# Designing a nanobody against bacterial dTTP/UTP pyrophosphatase

Target sequence: MSKANLENHHPGEDRDLDTSQTKDTRFREEGSRKKPLILASASPRRIELLKQIGIVPDDVIPADIDETPLKGELPRDLALRLSREKALAVSKENSESFILAADTVVETGRSVLDKTVNEGQARAALAKLSGKRHRVYGGITLVKPDGRTISRLCTTHVQFKRLSAADTEAYIASKEWDGKAGGYAIQGLAAGYIKFIRGSYSNVVGLSLYDTMKILDGAGYKPG

Starting nanobody sequence: QVQLVESGGGLVQAGGSLRLSCAASGYTSSIGLMGWFRQAPGKEREGVAAMYVSVGTALYADSVKGRFTISRDKGKNTVYLQMDSLKPEDTATYYCAARPGPPYPNRKLQWGQGTQVTVSS

In silico complex, binder last:
């Protein structure tokens, strides 16, 4: 975002926290003094979430790591470990940078519900979620320019109503399940199936913004 | 040396369209972010649209969402800004800008010379 807007956000906009309404995508003109922020995730949802709190990464470099769970690894530990490994993998080639990574793991009955990429997987995920509570773990890791790391885990509880056959067919037809951990996206039709959420809505979307702000503030990152 | 060359500006009536191009040369490292800024007389320069080159994800200023589209020619360091449904308020000098990608944390934007867009009523 441009720093040159002296009265930032006043023309027709009235907010304390920058949101989507009249959000000018402000690309700041800055010298080279600030360390860059790199998002180690390909997720468009995480990019949009960061923009919601006024953070535009200087680059987006997806990590390519082995995401296979370790033997006996709990879903919450998996989310944390993968967020750390993603951030560290990108930091190896990007010293002197802030590297932010995240990983989302959906758990029901102590099983992980992976990303769904076909209708059969999506149906199986919905069947496991129907009428039950599940957990969404969001692991978040920041690697600082000095190489030190900060990690946080966000846990959010979500309860689906019991899904009728008609509900399931409508959701499958929507294709909103494609590429989503747990087989659903809360920002769409599935919001109508969710009876209860306890925790962070943004975590269920893909990145806890509260935890992200805490990590970045604690690390001395100044958003541009 | 890094060079950004804009083209495609001009005069157009409200409701019309223009397509801007920006060709980048002289980069020895990857380009991380590429996009467009604009500056109207007496106003501060503001971001219009940008693209994360590695993943192709675009960001837009709220004032241009739904009307402007940034795109890229794969295999070339060229970005385009398709500007539809133009309004007099879009009148400005449009600048191409690019930021080098890692491993070099140079946050300074590289700038083109600018191309004038004038939208008449």
């Amino acid at each position: 975002m441009s720093k040159a807007n002296l009265e930032n956000h006043h023309p027709g906009e009235d907010r304390d926290l920058d949101t989507s309404q009249t959000k000018d995508t402000r690309f700041r003109e800055e010298g080279s003094r600030k360390k860059p922020l790199i998002l180690a995730s390909a997720s468009p949802r995480r990019i949009e979430l960061l923009k919601q709190i006024g953070i535009v990464p200087d680059d987006v470099i997806p990590a390519d790591i082995d995401e296979t769970p370790l033997k006996g690894e709990l879903p919450r530990d998996l989310a944390l470990r993968l967020s750390r490994e993603k951030a560290l993998a990108v930091s190896k080639e990007n010293s002197e940078s802030f590297i932010l990574a995240a990983d989302t793991v959906v758990e029901t009955g102590r099983s992980v519900l992976d990303k769904t990429v076909n209708e059969g997987q999506a149906r199986a995920a919905l069947a496991k979620l129907s009428g039950k509570r599940h957990r969404v773990y969001g692991g978040i890791t920041l690697v600082k320019p000095d190489g030190r790391t900060i990690s946080r885990l966000c846990t959010t509880h979500v309860q689906f109503k019991r899904l009728s056959a008609a509900d399931t067919e409508a959701y499958i037809a929507s294709k909103e399940w494609d590429g989503k951990a747990g087989g659903y996206a809360i920002q769409g039709l599935a919001a109508g199936y969710i009876k209860f959420i306890r925790g962070s809505y943004s975590n269920v979307v893909g990145l806890s913004l509260y935890d992200t702000m805490k990590i970045l503030d604690g690390a001395g990152y100044k958003p541009g | 040396q890094v060079q950004l060359v804009e083209s495609g500006g001009g005069l157009v009536q409200a409701g019309g369209s223009l397509r801007l191009s920006c060709a980048a040369s002289g980069y020895t490292s990857s380009i991380g972010l590429m996009g467009w800024f604009r500056q109207a007389p007496g106003k501060e320069r503001e971001g219009v649209a940008a693209m994360y080159v590695s993943v192709g994800t675009a960001l837009y200023a709220d004032s241009v969402k739904g009307r402007f589209t940034i795109s890229r020619d794969k295999g070339k360091n060229t970005v385009y800004l398709q500007m539809d449904s133009l309004k007099p308020e879009d009148t400005a000098t449009y600048y191409c800008a690019a930021r080098p990608g890692p491993p070099y944390p140079n946050r300074k934007l590289q700038w083109g010379q600018g191309t004038q867009v004038t939208v008449s009523s």

The site on the pyrophosphatase centres on residues 56 to 62, a loop-and-strand stretch where acidic Asp58 and Asp59 lie among nonpolar neighbours. Around it are a helix bearing Ile47 and Lys51 and a loop bearing Phe27.

Every structure and effect described here is computed, and none rests on a binding measurement. Numbering is sequential along each chain, not by an antibody scheme. Each round mutates the baseline, the best design so far.

1. Q: In the binder's CDR3, Pro102 rests against target Ile61 and Asn94, while Pro103 grazes target residues 93 to 95. What does P102V/P103K do?

A: It is predicted to improve binding and becomes the baseline. The binder shifts, setting Val102 against target Ile38, Asp58 and Asp59, while Lys103 finds no steady partner. Removing the rigid prolines may let the loop settle better, though neither mutation can be credited alone.

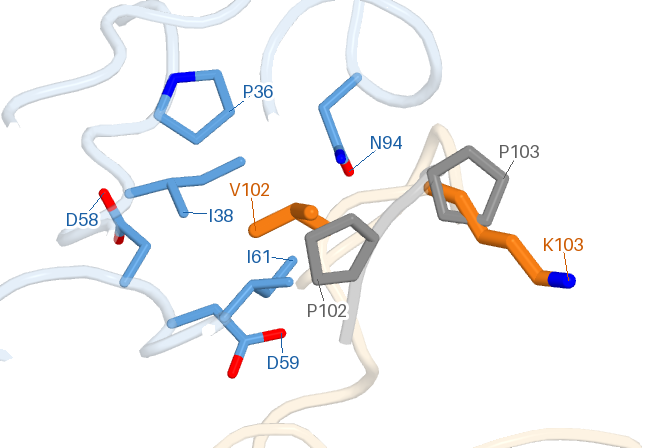
P102V/P103K near target Ile38, Asp58, Asp59, Ile61 and Asn94, with the old binder overlaid on the new pose, old side chains gray, new ones orange and target residues blue. Here and below, any dashes link polar atoms that lie close in one sampled model; the text follows the consensus of the predictions, so the two can differ.

2. Q: Binder Val102 now touches target Ile38 and both aspartates, and Arg107, also in CDR3, holds target Asp58 by a salt bridge and a hydrogen bond to its backbone. How does V102N/R107N fare?

A: The pair is predicted to impair binding greatly and is dropped. Asn102 hydrogen-bonds to target Asn94, while Asn107 only skims target Pro36 and Asp58. A polar amide against the target's nonpolar Ile38 may be part of the cost.

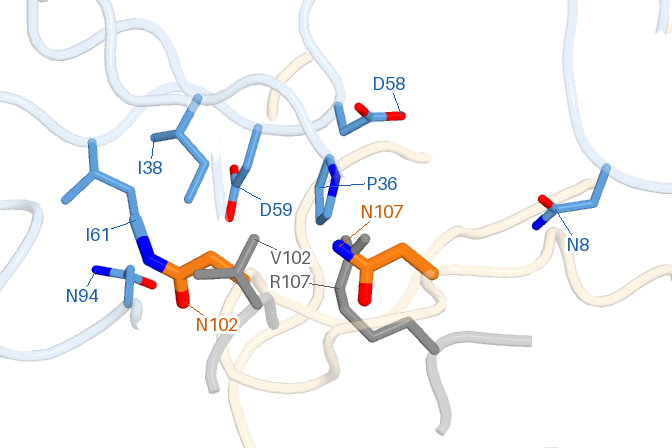
V102N/R107N with target Pro36, Ile38, Asp58, Asp59 and Asn94.

3. Q: Gly32 in CDR1 lightly touches target Asp59, and Asn106 in CDR3 has no lasting contact. What follows from G32S/N106D?

A: This round is predicted to improve binding, and both mutations are kept. Ser32 lies against target Asp59 and hydrogen-bonds to the backbone of Asp58, while binder Asp106 stays unengaged. The small hydroxyl is the likelier contributor, although it is not tested alone.

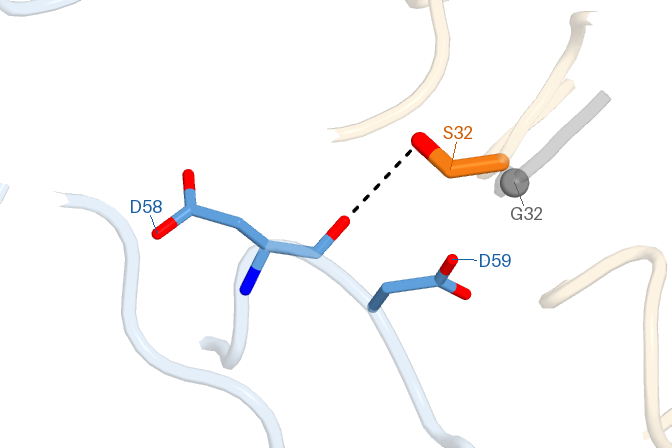
G32S beside target Asp58 and Asp59.

4. Q: Thr57 in CDR2 sits against target Pro44 and Ile47, and binder Arg107 still pairs with target Asp58. What about T57L/R107K?

A: It is predicted to impair binding, so the baseline stands. Leu57 keeps threonine's partners and adds target Ala42, while Lys107 leaves Asp58 for target Pro36 and the Lys34 backbone. Leucine's extra reach brings no net benefit, but the contacts do not reveal which mutation is responsible.

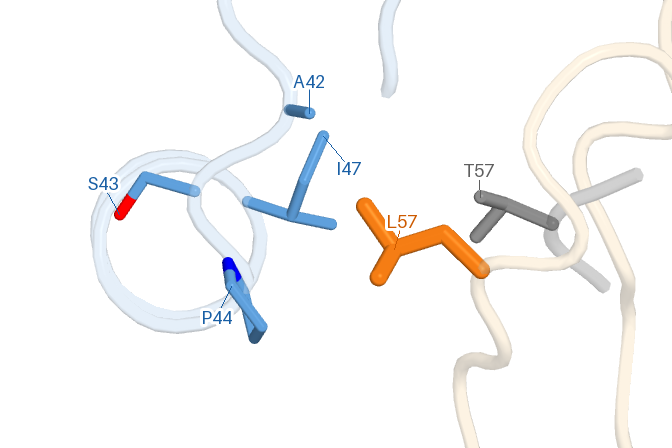
T57L with target Ala42, Pro44 and Ile47.

5. Q: Val55 in CDR2 nestles among target Ala42, Val60 and Pro62, and Lys108 in CDR3 brushes target Glu30. What happens with V55P/K108L?

A: These mutations are predicted to impair binding severely and are discarded. The binder cannot be placed reliably, leaving no contacts to interpret. Proline restricts the backbone and may distort CDR2.

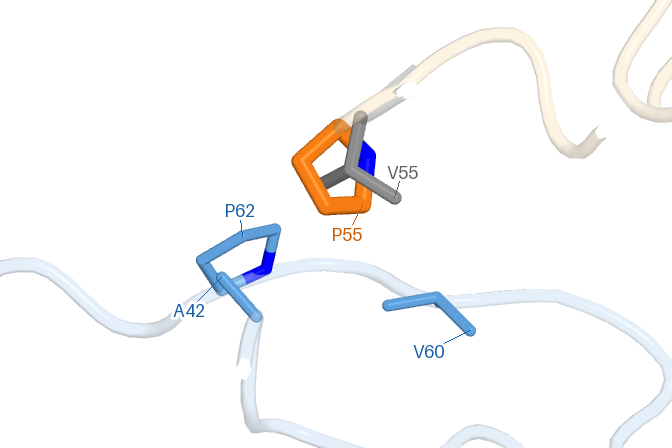
V55P overlaid on the baseline pose, with target Ala42, Val60 and Pro62.

6. Q: Tyr52 in CDR2 contacts target Ile47, Pro57, Asp59 and Val60 and hydrogen-bonds to the Pro57 backbone. Binder Ser32 engages target Asp58 and Asp59. How does S32N/Y52H compare?

A: It is predicted to impair binding sharply, and neither mutation stays. Asn32 preserves serine's contacts and adds a hydrogen bond to target Asp59, but His52 retains only target Ile47 and Val60. The smaller, more polar ring probably fills tyrosine's place poorly.

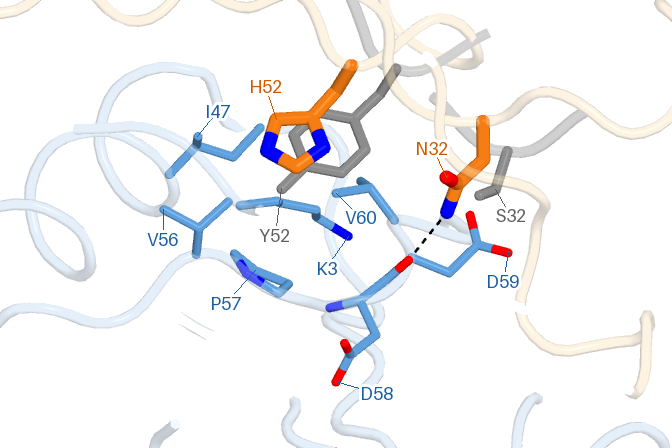
S32N/Y52H with target Ile47 and Val56 through Val60.

7. Q: Binder Tyr52 has those same contacts, and Leu59 in CDR2 leans on target Ile47. What is the effect of Y52F/L59V?

A: The predicted effect is to impair binding, leaving the baseline in place. Phe52 keeps the packing and adds target Val56, but has no hydroxyl for the Pro57 backbone. Val59 trades target Ile47 for Lys51. Either the missing hydrogen bond or that trade could explain the decline.

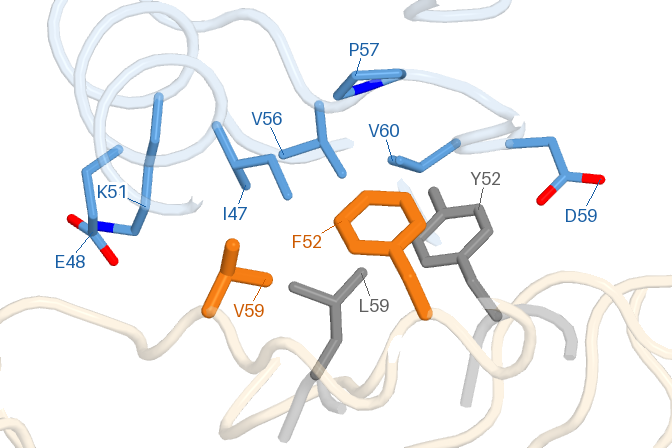
Y52F/L59V with target Ile47, Lys51, Val56, Pro57 and Val60.

8. Q: Binder Thr57 touches target Pro44 and Ile47, and Arg99 in CDR3 hydrogen-bonds to the backbone of target Arg28. Where does T57S/R99F lead?

A: Predicted binding is about the same, and the baseline is retained. Ser57 and Phe99 make only glancing contacts. Gains elsewhere, including a salt bridge from binder Asp62 to target Lys51, may offset the losses.

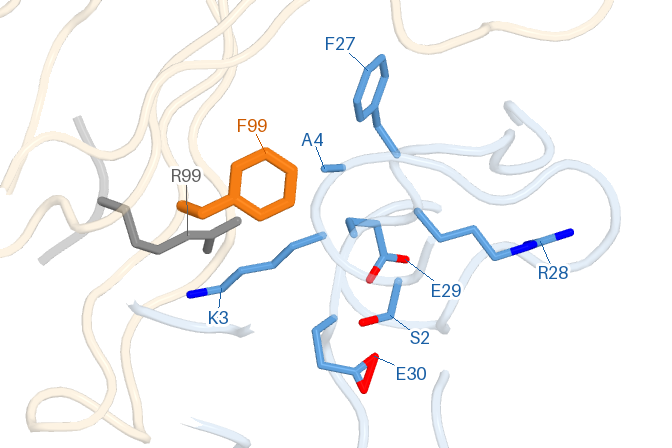
R99F near target Lys3, Ala4, Phe27, Arg28 and Glu29.

9. Q: With binder Leu59 on target Ile47 and binder Arg107 on target Asp58, what does L59F/R107K bring?

A: The combination is predicted to impair binding and is set aside. Phe59 moves to target Lys51, and Lys107 has no stable partner. Both replacements of Leu59 give up target Ile47, hinting that leucine fits best, though neither is tested alone.

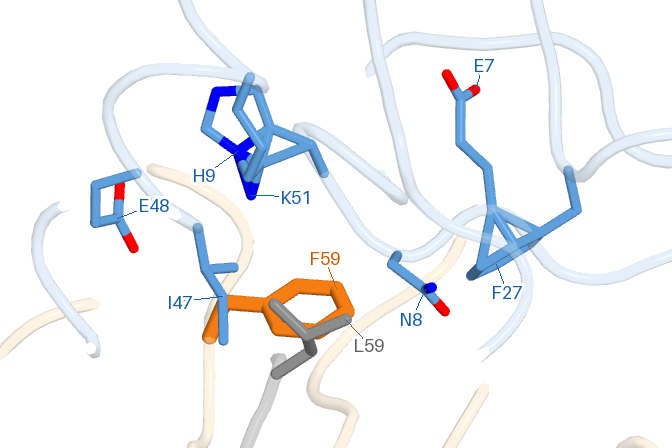
L59F with target Ile47, Glu48 and Lys51.

10. Q: Binder Tyr52 spans target Ile47, Pro57, Asp59 and Val60, while binder Val102 meets target Pro36, Ile38 and Asp58. What comes of Y52I/V102G?

A: This pair is predicted to impair binding heavily and is not kept. No dependable bound arrangement emerges. Isoleucine lacks the ring and hydroxyl, and glycine has no side chain, so both patches plausibly lose their fit.

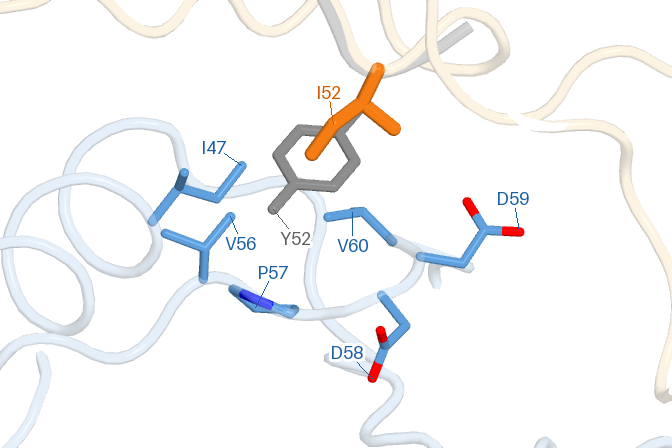
Y52I overlaid on the baseline pose, with target Ile47, Pro57, Asp59 and Val60.

11. Q: Leu109 in CDR3 lies against target Glu29, and binder Tyr52 still bonds to target Pro57. How does Y52H/L109N turn out?

A: It is predicted to impair binding, so the baseline holds. His52 touches target Ile47, Pro57 and Val60 without the hydrogen bond, and Asn109 disengages. Histidine is probably too short to stand in for tyrosine's hydroxyl.

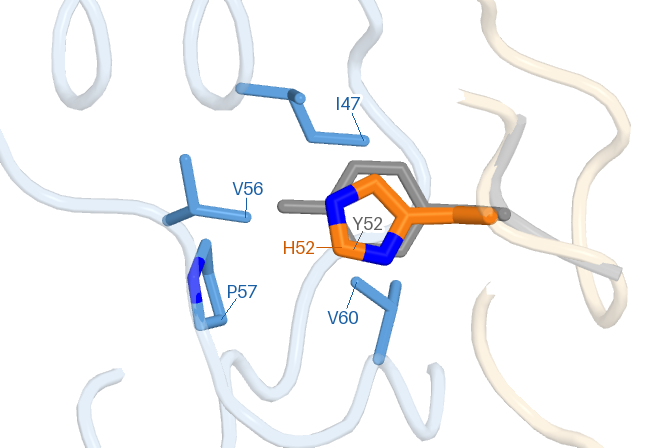
Y52H with target Ile47, Pro57 and Val60, the old binder overlaid on the new pose.

12. Q: Binder Val55 sits among target Ala42, Val60 and Pro62, and binder Lys108 just reaches target Glu30. What does V55H/K108N do?

A: The round is predicted to impair binding substantially and is abandoned. His55 loses target Ala42, Asn108 grazes target Glu29, and binder Ala50 comes off target Phe27. A bulkier, polar ring at position 55 may suit this nonpolar patch poorly and displace the binder.

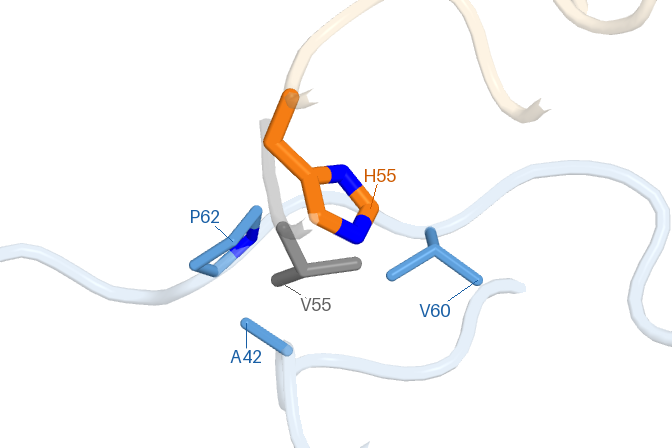
V55H with target Ala42, Val60 and Pro62.

13. Q: Binder Val102 contacts target Pro36, Ile38 and Asp58, and binder Leu109 contacts target Glu29. What about V102P/L109F?

A: Binding is predicted to be essentially unchanged, and the baseline carries on. Pro102 keeps valine's partners and adds target Asp59, while Phe109 makes no persistent contact. Either compact nonpolar residue seems acceptable at 102, so removing this proline may not be what helps in round 1.

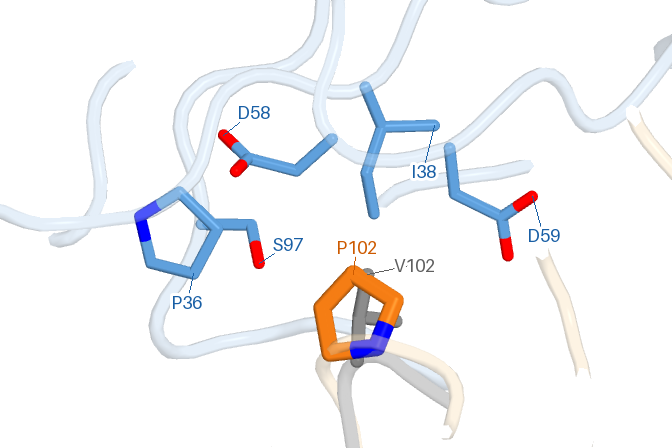
V102P with target Pro36, Ile38, Asp58 and Asp59, the old binder overlaid on the new pose.

14. Q: Binder Tyr52 lies between target Ile47 and the Pro57 stretch, and binder Leu109 remains on target Glu29. How does Y52S/L109M fare?

A: It is predicted to impair binding drastically and is rejected. The binder's position becomes uncertain. Methionine is a mild substitute for leucine, so suspicion falls on Ser52, which has a hydroxyl but lacks tyrosine's reach and packing surface.

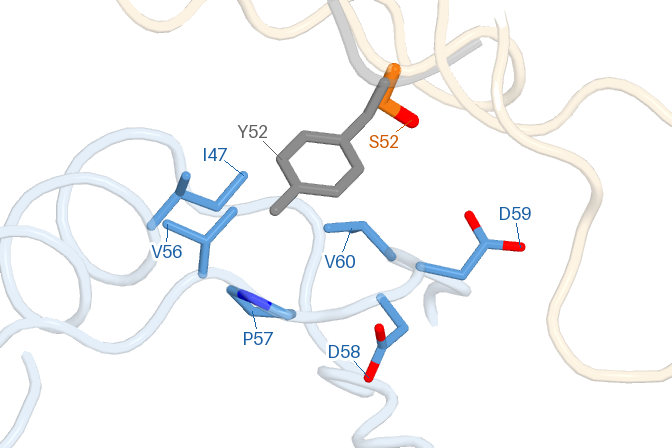
Y52S overlaid on the baseline pose, with target Ile47, Pro57, Asp59 and Val60.

15. Q: Ser29 in CDR1 has no steady contact, while binder Arg107 holds target Asp58 through packing, a salt bridge and a hydrogen bond. What follows from S29D/R107P?

A: The pair is predicted to improve binding and is adopted. Neither new residue has a lasting contact, but the pose shifts. Binder Arg99 now bonds to the backbone of target Asp58 and forms a salt bridge with Asp59, to which binder Ser32 moves its hydrogen bond. Binder Lys65 also no longer sits near the like-charged target Lys51. Proline may reshape CDR3 to allow this, though Asp29 could contribute.

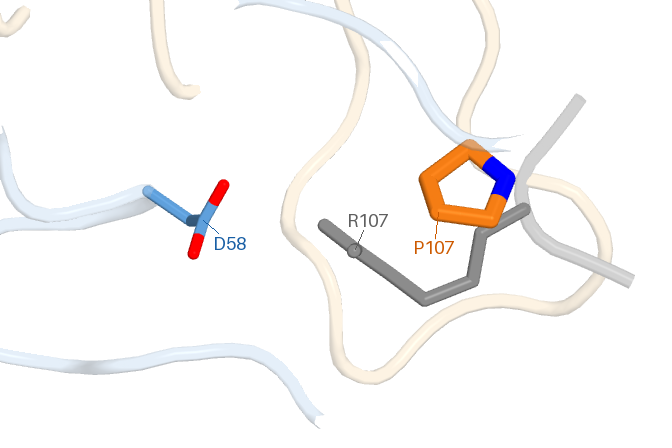
R107P beside target Asp58.

The best design is that of round 15. It carries S29D/G32S/P102V/P103K/N106D/R107P and is predicted to bind far better than the start, with a confidently modelled interface.

Final sequence: QVQLVESGGGLVQAGGSLRLSCAASGYTDSISLMGWFRQAPGKEREGVAAMYVSVGTALYADSVKGRFTISRDKGKNTVYLQMDSLKPEDTATYYCAARPGVKYPDPKLQWGQGTQVTVSS

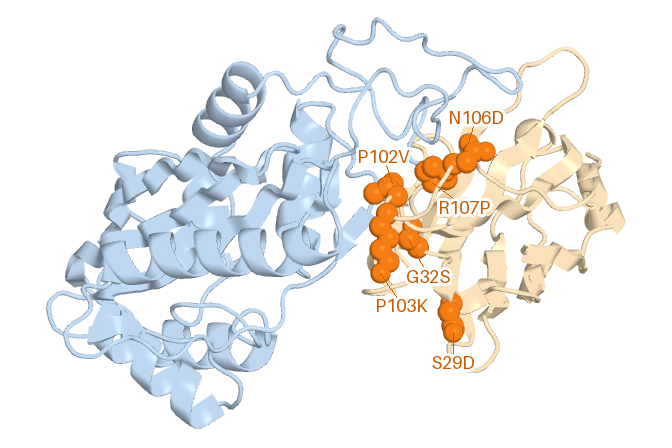
The final complex, with the target pale blue, the binder pale orange and side chains that differ from the start as orange spheres.

What does this target want from a binder? The predictions favor keeping CDR2 intact. Tyr52 supplies a ring for packing and a hydroxyl for the backbone of target Pro57. Small, nonpolar Val55 fits target Ala42, Val60 and Pro62, while Thr57 and Leu59 cover target Ile47.

Beyond CDR2, they favor a small hydrogen-bond donor at binder position 32 and a compact nonpolar residue at 102, against target Pro36 and Ile38. In the final model, binder Arg99 and Lys103 pair with target Asp59 and Glu93, and binder Leu33, Phe37 and Leu109 surround target Phe27. Individual salt bridges appear negotiable: binder Arg107 gives way to proline in an improved design, although variants with lysine or asparagine there fall behind.

The predictions argue against replacing binder Tyr52 or Leu59, putting proline or histidine at 55, or putting asparagine or glycine at 102. Because every round pairs its mutations, each of these preferences remains an inference.